# Reading the Interface: A Minibinder Against a Viral Tail Fiber Protein

The target is the tail fiber protein from Immutovirus.

Target sequence: MNPLDDFKLHIERLDSPGVSAIEITPSNSTPLVKVSRAIYIGGSGDLVVEMLGGQTPITFVGVSAGCVLPIRVTKVLESTSATNLVALY

Starting design, a minibinder: SVEITVRRDKNGNLIVDIEDDDGPTGLKARASFKPAKDPDKDGVLTLTLSDRGRTQTMRQPVPPGTSDRDLIALARDDSRLMARIMGYKVKPPQ

This is the structural model for those sequences.
């Protein structure tokens, strides 16, 4: 299975009734309401996050628009330049 | 299995090369830890995942005094995470 097929499957989950998806507003002070299963990237750029179990922010450099990153995230920081972010639960 | 090669370059950076024998052909990770010139400030761990010339990079600050053993463990964990992020079917994260 190529990455485009995997991406299409995640998109279909986002537009179905009962899918848990919450838009992210990056914040240095306010964590996500719960730990993500994945993060959808709508606009490309850098993603700066605190991961579950980690205390040091991690920068994912130049993530592509349309990607779904299967990462357990507790907070998305304001230095993030990627846009249209959605937490998936 | 995972093959890890560790060396220090002429600038004092710790270089960790990581290759998973069970992973996709041509998929390699290189982590580089650059200590801060000020010993009281964080250094930077940069991990780049490469696949035949295509690369993706992550960076994280690392506290002063982090041991080489802990740096190597961090690089291993980061490489697995990065492979998943880039859409490769590799071992699940821990």
């Amino acid at each position: 299975m190529n990455p485009l097929d995997d991406f299409k499957l995640h998109i279909e989950r986002l537009d179905s009734p009962g899918v848990s998806a919450i838009e992210i507003t990056p914040s240095n002070s306010t964590p996500l309401v719960k730990v993500s299963r994945a993060i959808y990237i709508g606009g490309s750029g850098d993603l700066v996050v605190e991961m579950l179990g980690g205390q040091t922010p991690i920068t994912f450099v130049g993530v592509s628009a349309g990607c779904v990153l299967p990462i357990r995230v507790t907070k998305v920081l304001e230095s993030t330049s990627a846009t249209n972010l959605v937490a998936l639960y | 299995s995972v093959e890890i090669t560790v060396r220090r370059d002429k600038n004092g950076n710790l270089i960790v090369d990581i290759e998973d024998d069970d992973g996709p052909t041509g998929l390699k990770a290189r982590a580089s830890f650059k200590p801060a010139k000020d010993p009281d400030k964080d250094g930077v761990l940069t991990l780049t995942l490469s696949d035949r010339g295509r690369t993706q990079t992550m960076r994280q600050p690392v506290p002063p005094g982090t041991s080489d053993r802990d740096l190597i463990a961090l690089a291993r964990d980061d490489s697995r995470l990065m492979a998943r992020i880039m859409g490769y079917k590799v071992k699940p994260p821990q």

Structures and outcomes alike are computed, not measured: the effect of each sequence change is inferred from how favorably a structure prediction model judges the interface.

## 1. L81I

Would ordering L81I give me a better binder than I have now? Binder residue L81 sits on helix 1, where its side chain packs against the target's F60 and I71. The mutation swaps one branched, nonpolar side chain for another of the same size.

Result: No, an equivalent binder, as far as the prediction can tell. I81 still packs on target F60, but it trades I71 for M51. One greasy neighbor replaces another, which probably explains why so little changes. The starting design remains the best design so far.

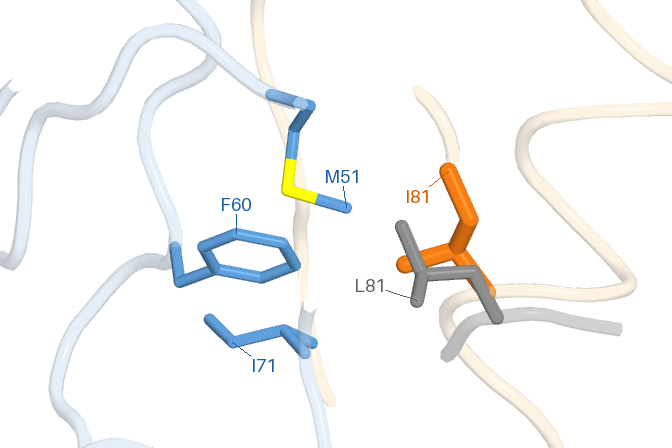
Close-up of L81I, with the old side chain in gray, the new one in orange and target residues M51, F60 and I71 in blue. The close-ups each come from a single predicted structure, whose polar contacts are dashed; the text follows the consensus of the predictions, so the two can differ.

## 2. I85K

I'm planning to introduce I85K. What happens to binding? I85 lies one helical turn beyond L81 on the binder's helix 1. It nestles among three nonpolar target residues, F60, L69 and I71. Lysine brings a long side chain with a positive charge.

Result: Binding is predicted to decrease, and by a lot. The model no longer settles on a pose it trusts, so there are no new contacts to read. The likely reason is that a charge is costly in a pocket lined with nonpolar side chains that offer it no partner. The mutation is dropped.

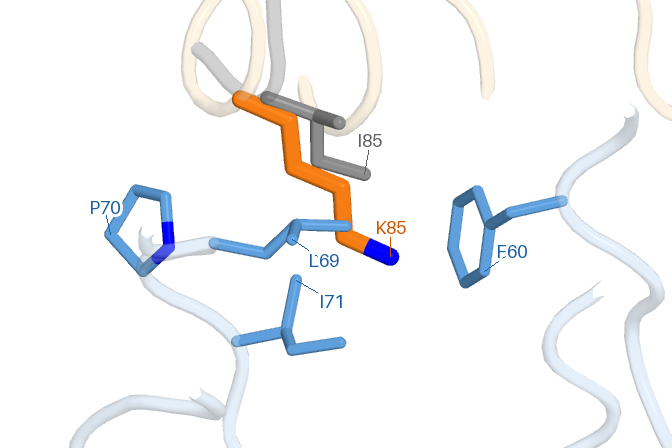
Close-up of I85K laid onto the earlier design's pose, with target residues F60, L69, P70 and I71.

## 3. Q56L, R59N and R84M

What happens to binding in the Q56L, R59N, R84M variant? Two of these positions are on the binder's strand 5. The side chain of Q56 hydrogen-bonds to the backbone of target V61. R59 pairs backbone to backbone with target T59 and also rests its side chain on V61. R84, on helix 1, only grazes target P70.

Result: It likely goes down, steeply. The predicted pose is too uncertain to show what the new residues do. One plausible contributor is Q56L, since leucine's nonpolar side chain cannot replace glutamine's hydrogen bond. With three mutations made together, though, the blame cannot be assigned. None is kept.

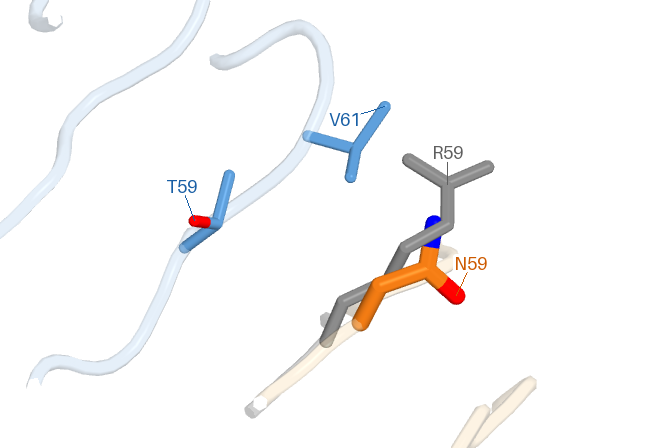
Close-up of R59N laid onto the earlier design's pose, with target residues T59 and V61.

## 4. R84A

Would ordering R84A give me a better binder than I have now? Here the helix 1 arginine is changed alone. Its contact with target P70 is slight, and alanine cuts the long, charged side chain back to a single methyl group.

Result: No, an equivalent binder, by prediction. A84 has no lasting contact with the target, and the modelled pose shifts somewhat. R84 was contributing little contact to begin with, so there was probably little to lose. The best design so far keeps its arginine.

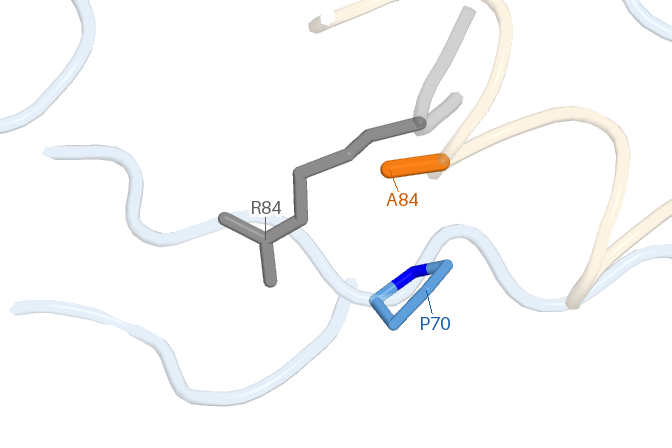
Close-up of R84A, with target residue P70.

## 5. R59Y and R84L

I'm planning to introduce R59Y and R84L. What happens to binding? R59 is the strand 5 residue whose backbone pairs with target T59 and whose side chain lies on V61. R84 is the helix 1 residue brushing P70. Both mutations remove a positive charge: one brings in a large aromatic ring, the other a medium-sized nonpolar side chain.

Result: Binding is predicted to decrease sharply. Again the model offers no pose worth interpreting, so the contacts give no explanation. Losing the arginine at 84 was tolerated when alanine replaced it, but that does not clear leucine, and the two mutations here remain entangled. Neither is carried forward.

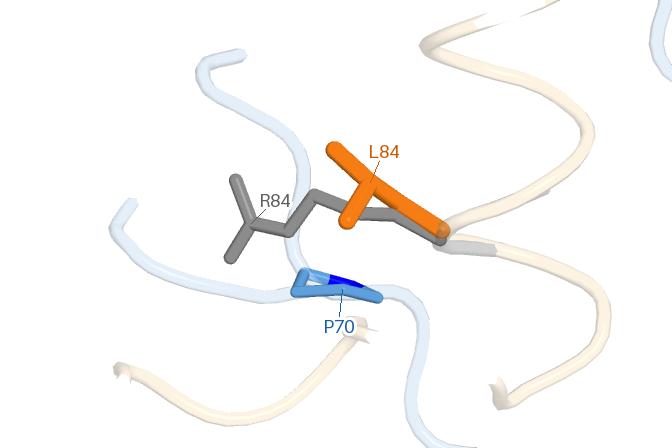
Close-up of R84L laid onto the earlier design's pose, with target residue P70.

## 6. I4V and L81I

What happens to binding in the I4V, L81I variant? L81I returns, now with a partner. L81 packs on target F60 and I71, while I4, on the binder's strand 1, has no steady contact with the target. I4V trims one carbon from a nonpolar side chain.

Result: It likely goes up, by a large margin. I81 again packs on target M51 and F60, V4 still touches nothing on the target, and Q60 on strand 5 gains a hydrogen bond to target T56. That bond may help, but the contacts do not fully account for the size of the gain. L81I alone made no clear difference, yet I4V has not been tested alone, so the credit stays with the pair. Both mutations are kept, giving a new best design so far.

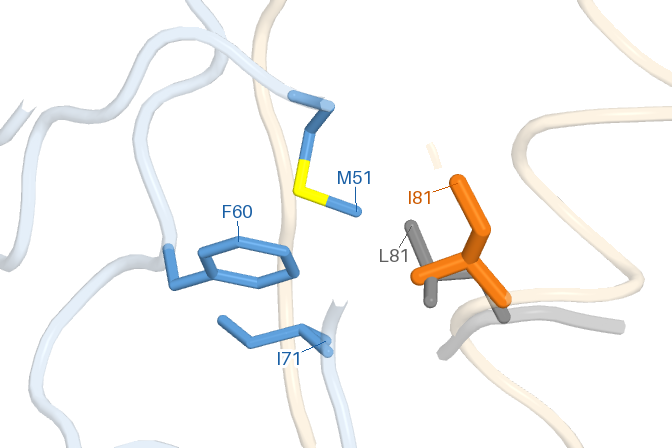
Close-up of L81I, with target residues M51, F60 and I71.

## 7. I18A, G26D and L49F

Would ordering I18A, G26D and L49F give me a better binder than I have now? None of these binder positions has a steady contact with the target. I18 is on strand 2, G26 in a loop and L49 on strand 4. The mutations shrink one side chain, add a negative charge and introduce an aromatic ring.

Result: Yes, a better binder, according to the prediction. Still, none of the three new residues reaches the target, and P61 on strand 5 even loses its packing against target T56. The contacts therefore do not explain the gain. An effect on the binder's own fold is possible, but nothing here shows it or singles out one mutation. All three are carried forward.

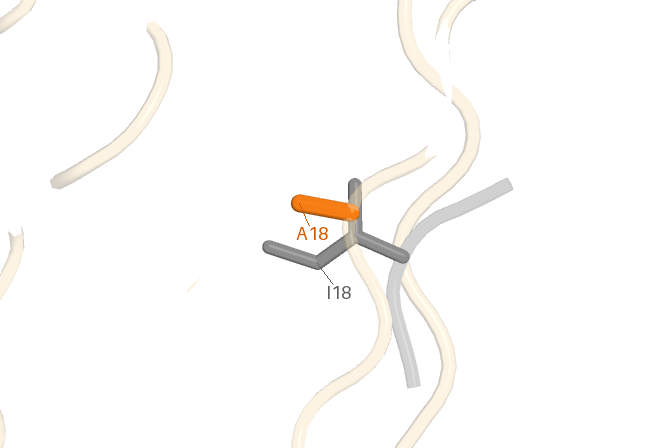
Close-up of I18A, where no target residue is close enough to be drawn.

## 8. R59P and P61A

I'm planning to introduce R59P and P61A. What happens to binding? Both residues are on strand 5. R59 forms a backbone-to-backbone hydrogen bond with target T59 and packs on V61. P61 uses its own backbone to hydrogen-bond to target T56. One mutation brings a proline in, and the other takes one out.

Result: Binding is predicted to decrease greatly, with no dependable pose to inspect. Proline has no backbone N-H to offer and is a rigid residue, so R59P plausibly disturbs the pairing with the target. P61A changes at the same time, however, and its share is unknown. The best design so far stands.

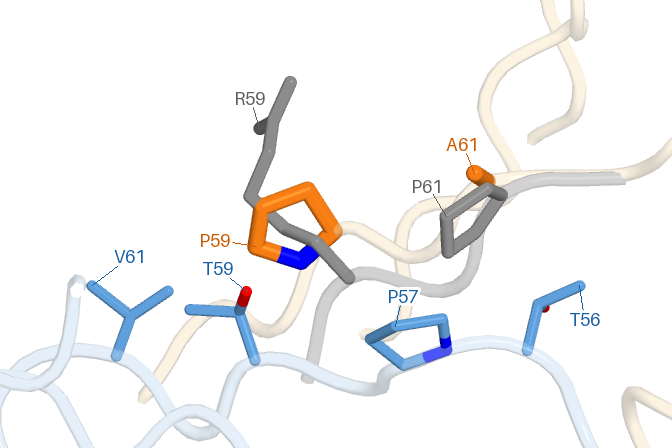
Close-up of R59P and P61A laid onto the earlier design's pose, with target residues T56, P57, T59 and V61.

## 9. R59L

What happens to binding in the R59L variant? This time position 59 changes alone. The arginine's backbone pairs with target T59, and its side chain lies against target V61. Leucine is shorter, uncharged and nonpolar.

Result: It likely goes up, a plain improvement. L59 keeps the backbone hydrogen bond with T59 and now packs on both T59 and V61, while neighboring P61 gains packing on target I58. A nonpolar side chain probably suits V61 better than a charged one. R59L joins the best design so far.

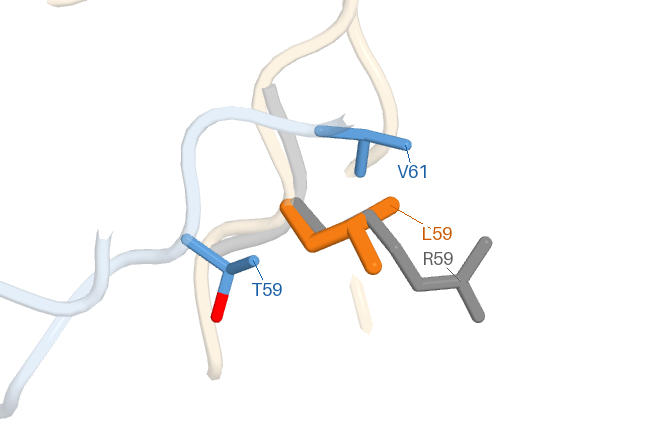
Close-up of R59L, with target residues T59 and V61.

## 10. R84E

Would ordering R84E give me a better binder than I have now? In the current design, R84 does more than it did at the start: its side chain hydrogen-bonds to the backbone of target P70 and packs against that residue. Glutamate reverses the charge.

Result: No, an equivalent binder, the model suggests. E84 merely skims P70, and I81 loses its packing on target F60, yet the ranking hardly moves. The arginine's contacts at this edge of the interface are probably worth little. R84 stays.

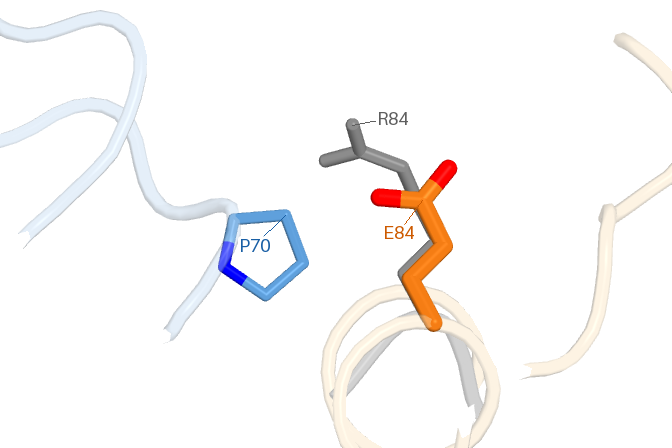
Close-up of R84E, with target residue P70.

## 11. Q56L, M82L and R84K

I'm planning to introduce Q56L, M82L and R84K. What happens to binding? The side chain of Q56 hydrogen-bonds to the backbone of target V61. M82, on helix 1, packs on target F60. R84 bonds to the backbone of P70 and packs on it.

Result: Binding is predicted to decrease by a wide margin. L56 now packs on target F60, but the hydrogen bond to V61 is gone. L82 and K84 keep only faint contact with F60 and P70, and I81 loses F60, although I85 gains packing on P70. New nonpolar contact at position 56 apparently does not make up for the combined losses. Which mutation costs most cannot be told, and all three are dropped.

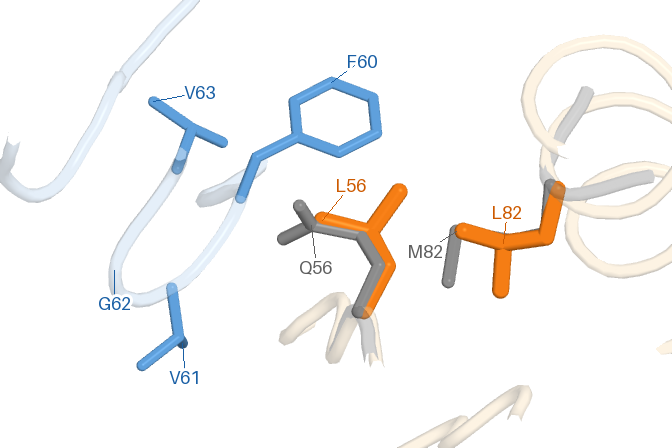
Close-up of Q56L and M82L, with target residues F60, V61, G62 and V63.

## 12. Q60F and P61H

What happens to binding in the Q60F, P61H variant? These are neighbors on strand 5. Q60 hydrogen-bonds to target T56 and packs on I58, and P61 packs on the same two residues. The mutations put two aromatic rings side by side.

Result: It likely goes down, and far. No reliable pose emerges, so the new contacts are unknown. Phenylalanine cannot replace the side-chain polarity of Q60, which may matter next to T56, but P61H could be equally responsible. The best design so far is unchanged.

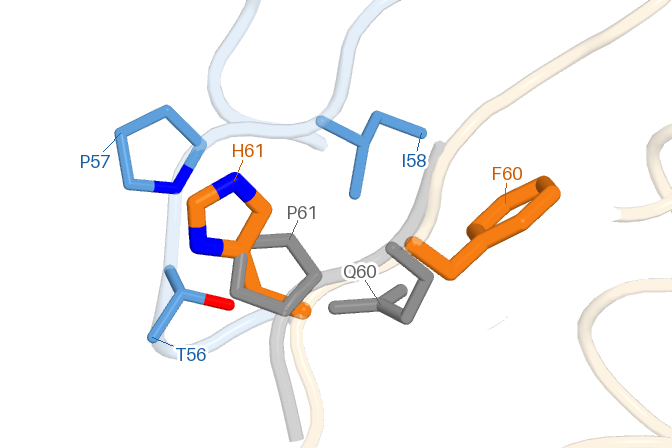
Close-up of P61H and Q60F laid onto the earlier design's pose, with target residues T56, P57 and I58.

## 13. Q60K and R84Y

Would ordering Q60K and R84Y give me a better binder than I have now? Q60 holds target T56 by a hydrogen bond and packs on I58. R84 hydrogen-bonds to the backbone of P70 and packs on it. Lysine is polar like glutamine but charged, and tyrosine is aromatic.

Result: No, a worse binder, and the predicted drop is large. K60 still packs on I58 and Y84 on P70, but both hydrogen bonds disappear. Elsewhere, L59 loses its packing on target T59, and I81 and M82 lose theirs on F60. The broad loss of contact fits the outcome, though it cannot be pinned on either mutation. Both are rejected.

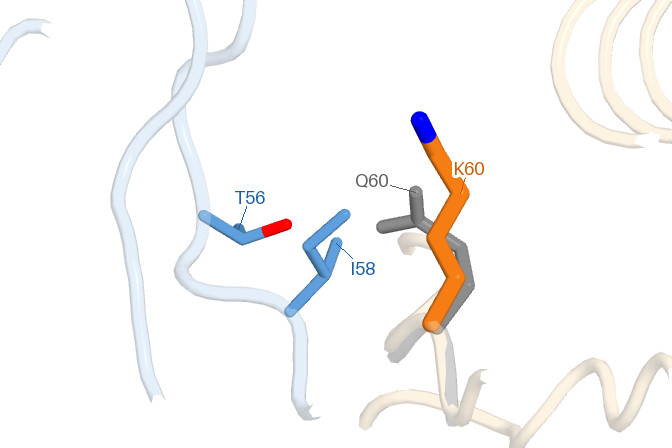
Close-up of Q60K, with target residues T56 and I58.

## 14. Q60P

I'm planning to introduce Q60P. What happens to binding? Now position 60 changes alone. Q60 bonds to target T56 and packs on I58 from strand 5, and proline is rigid and lacks glutamine's polar side chain.

Result: Binding is predicted to decrease markedly. P60 has only a trace of contact with I58, and the bond to T56 is lost. On helix 1, I81 and M82 also come away from target F60. Proline's missing polar group likely accounts for the lost hydrogen bond. Q60 is retained.

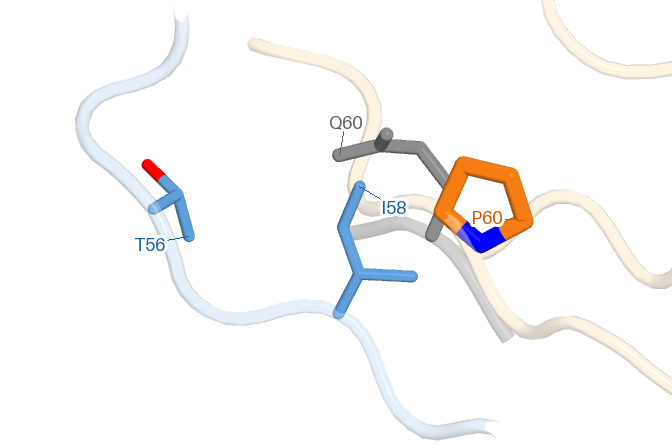
Close-up of Q60P, with target residues T56 and I58.

## 15. Q56I and I81L

What happens to binding in the Q56I, I81L variant? Q56 reaches the backbone of target V61 with a side-chain hydrogen bond. I81 packs on target M51 and F60, and I81L restores the starting residue.

Result: It likely goes down, heavily. I56 finds no steady contact, and L81 keeps M51 but loses F60. Isoleucine cannot form glutamine's hydrogen bond, a likely part of the cost. Leucine and isoleucine ranked alike at position 81 in the starting design, which points suspicion toward Q56I without proving it. Neither mutation is adopted.

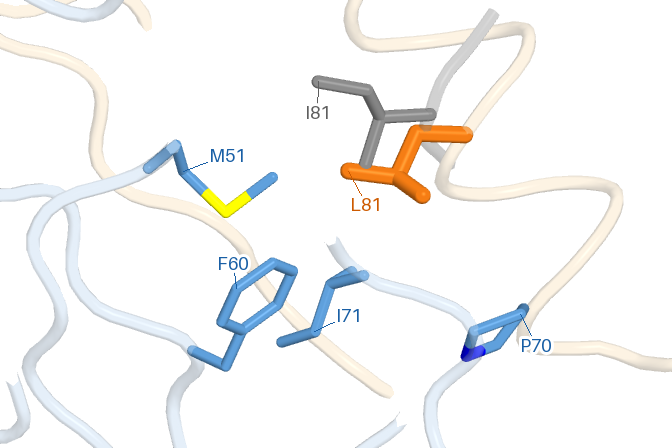
Close-up of I81L, with target residues M51, F60, P70 and I71.

## 16. L59Y, Q60M and I81W

Would ordering L59Y, Q60M and I81W give me a better binder than I have now? L59 pairs with target T59 through its backbone and packs on T59 and V61. Q60 bonds to T56 and packs on I58. I81 packs on M51 and F60. Two mutations add large aromatic rings, and the third removes an amide.

Result: No, a much worse binder, by prediction. The pose is too uncertain to reveal new contacts. Added bulk may be hard to fit here, but three simultaneous mutations leave that open. The best design so far is unchanged.

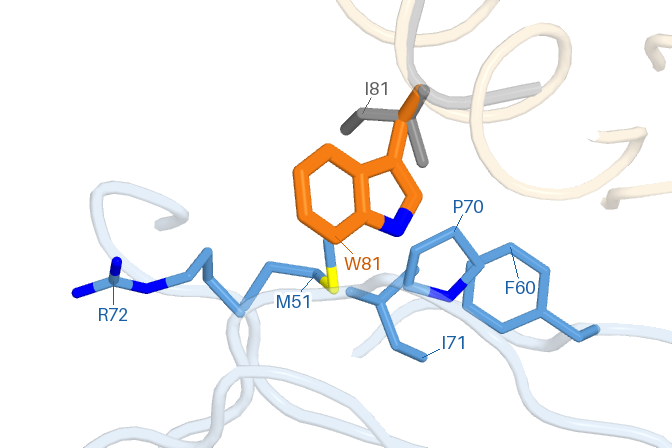
Close-up of I81W laid onto the earlier design's pose, with target residues M51, F60, P70, I71 and R72.

## The final design

The overall best is the R59L variant, which also carries I4V, L81I, I18A, G26D and L49F. It is predicted to be far better than the starting design.

Final design: SVEVTVRRDKNGNLIVDAEDDDGPTDLKARASFKPAKDPDKDGVLTLTFSDRGRTQTMLQPVPPGTSDRDLIALARDDSRIMARIMGYKVKPPQ

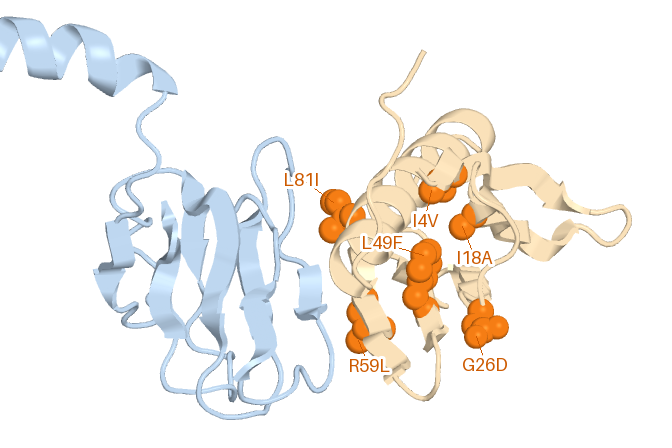
The whole final complex, with the target in pale blue, the binder in pale orange and the side chains that differ from the start as orange spheres.

## What this target wants from a binder

The predictions favor a binder that meets the target with one strand and one helix. On strand 5, they favor an uncharged, hydrogen-bonding side chain at Q56, facing the backbone of target V61. Every variant that puts a nonpolar residue there falls far, though always alongside other mutations. Q60 also looks worth keeping, for its bond to T56 and its packing on I58. Proline fails there alone; lysine, phenylalanine and methionine fail only in combinations.

At position 59, leucine is favored over arginine, while asparagine, tyrosine and proline appear only in poorly ranked combinations. P61 is best left alone, since both variants that change it fall, each with a second mutation. T57 and M58 also contact the target, but they are never varied, so their tolerance is unknown.

On helix 1, the target's F60, L69 and I71 call for a nonpolar residue at position 85, and a charge there should be avoided. Position 81 accepts leucine or isoleucine in the starting design; tryptophan is doubtful. M82 packs on F60 and is best kept, though its replacement is never tested alone. R84 is the forgiving spot, where alanine and glutamate cost little on their own.

Finally, changes away from the interface can accompany predicted gains that contacts do not explain. They deserve testing one at a time.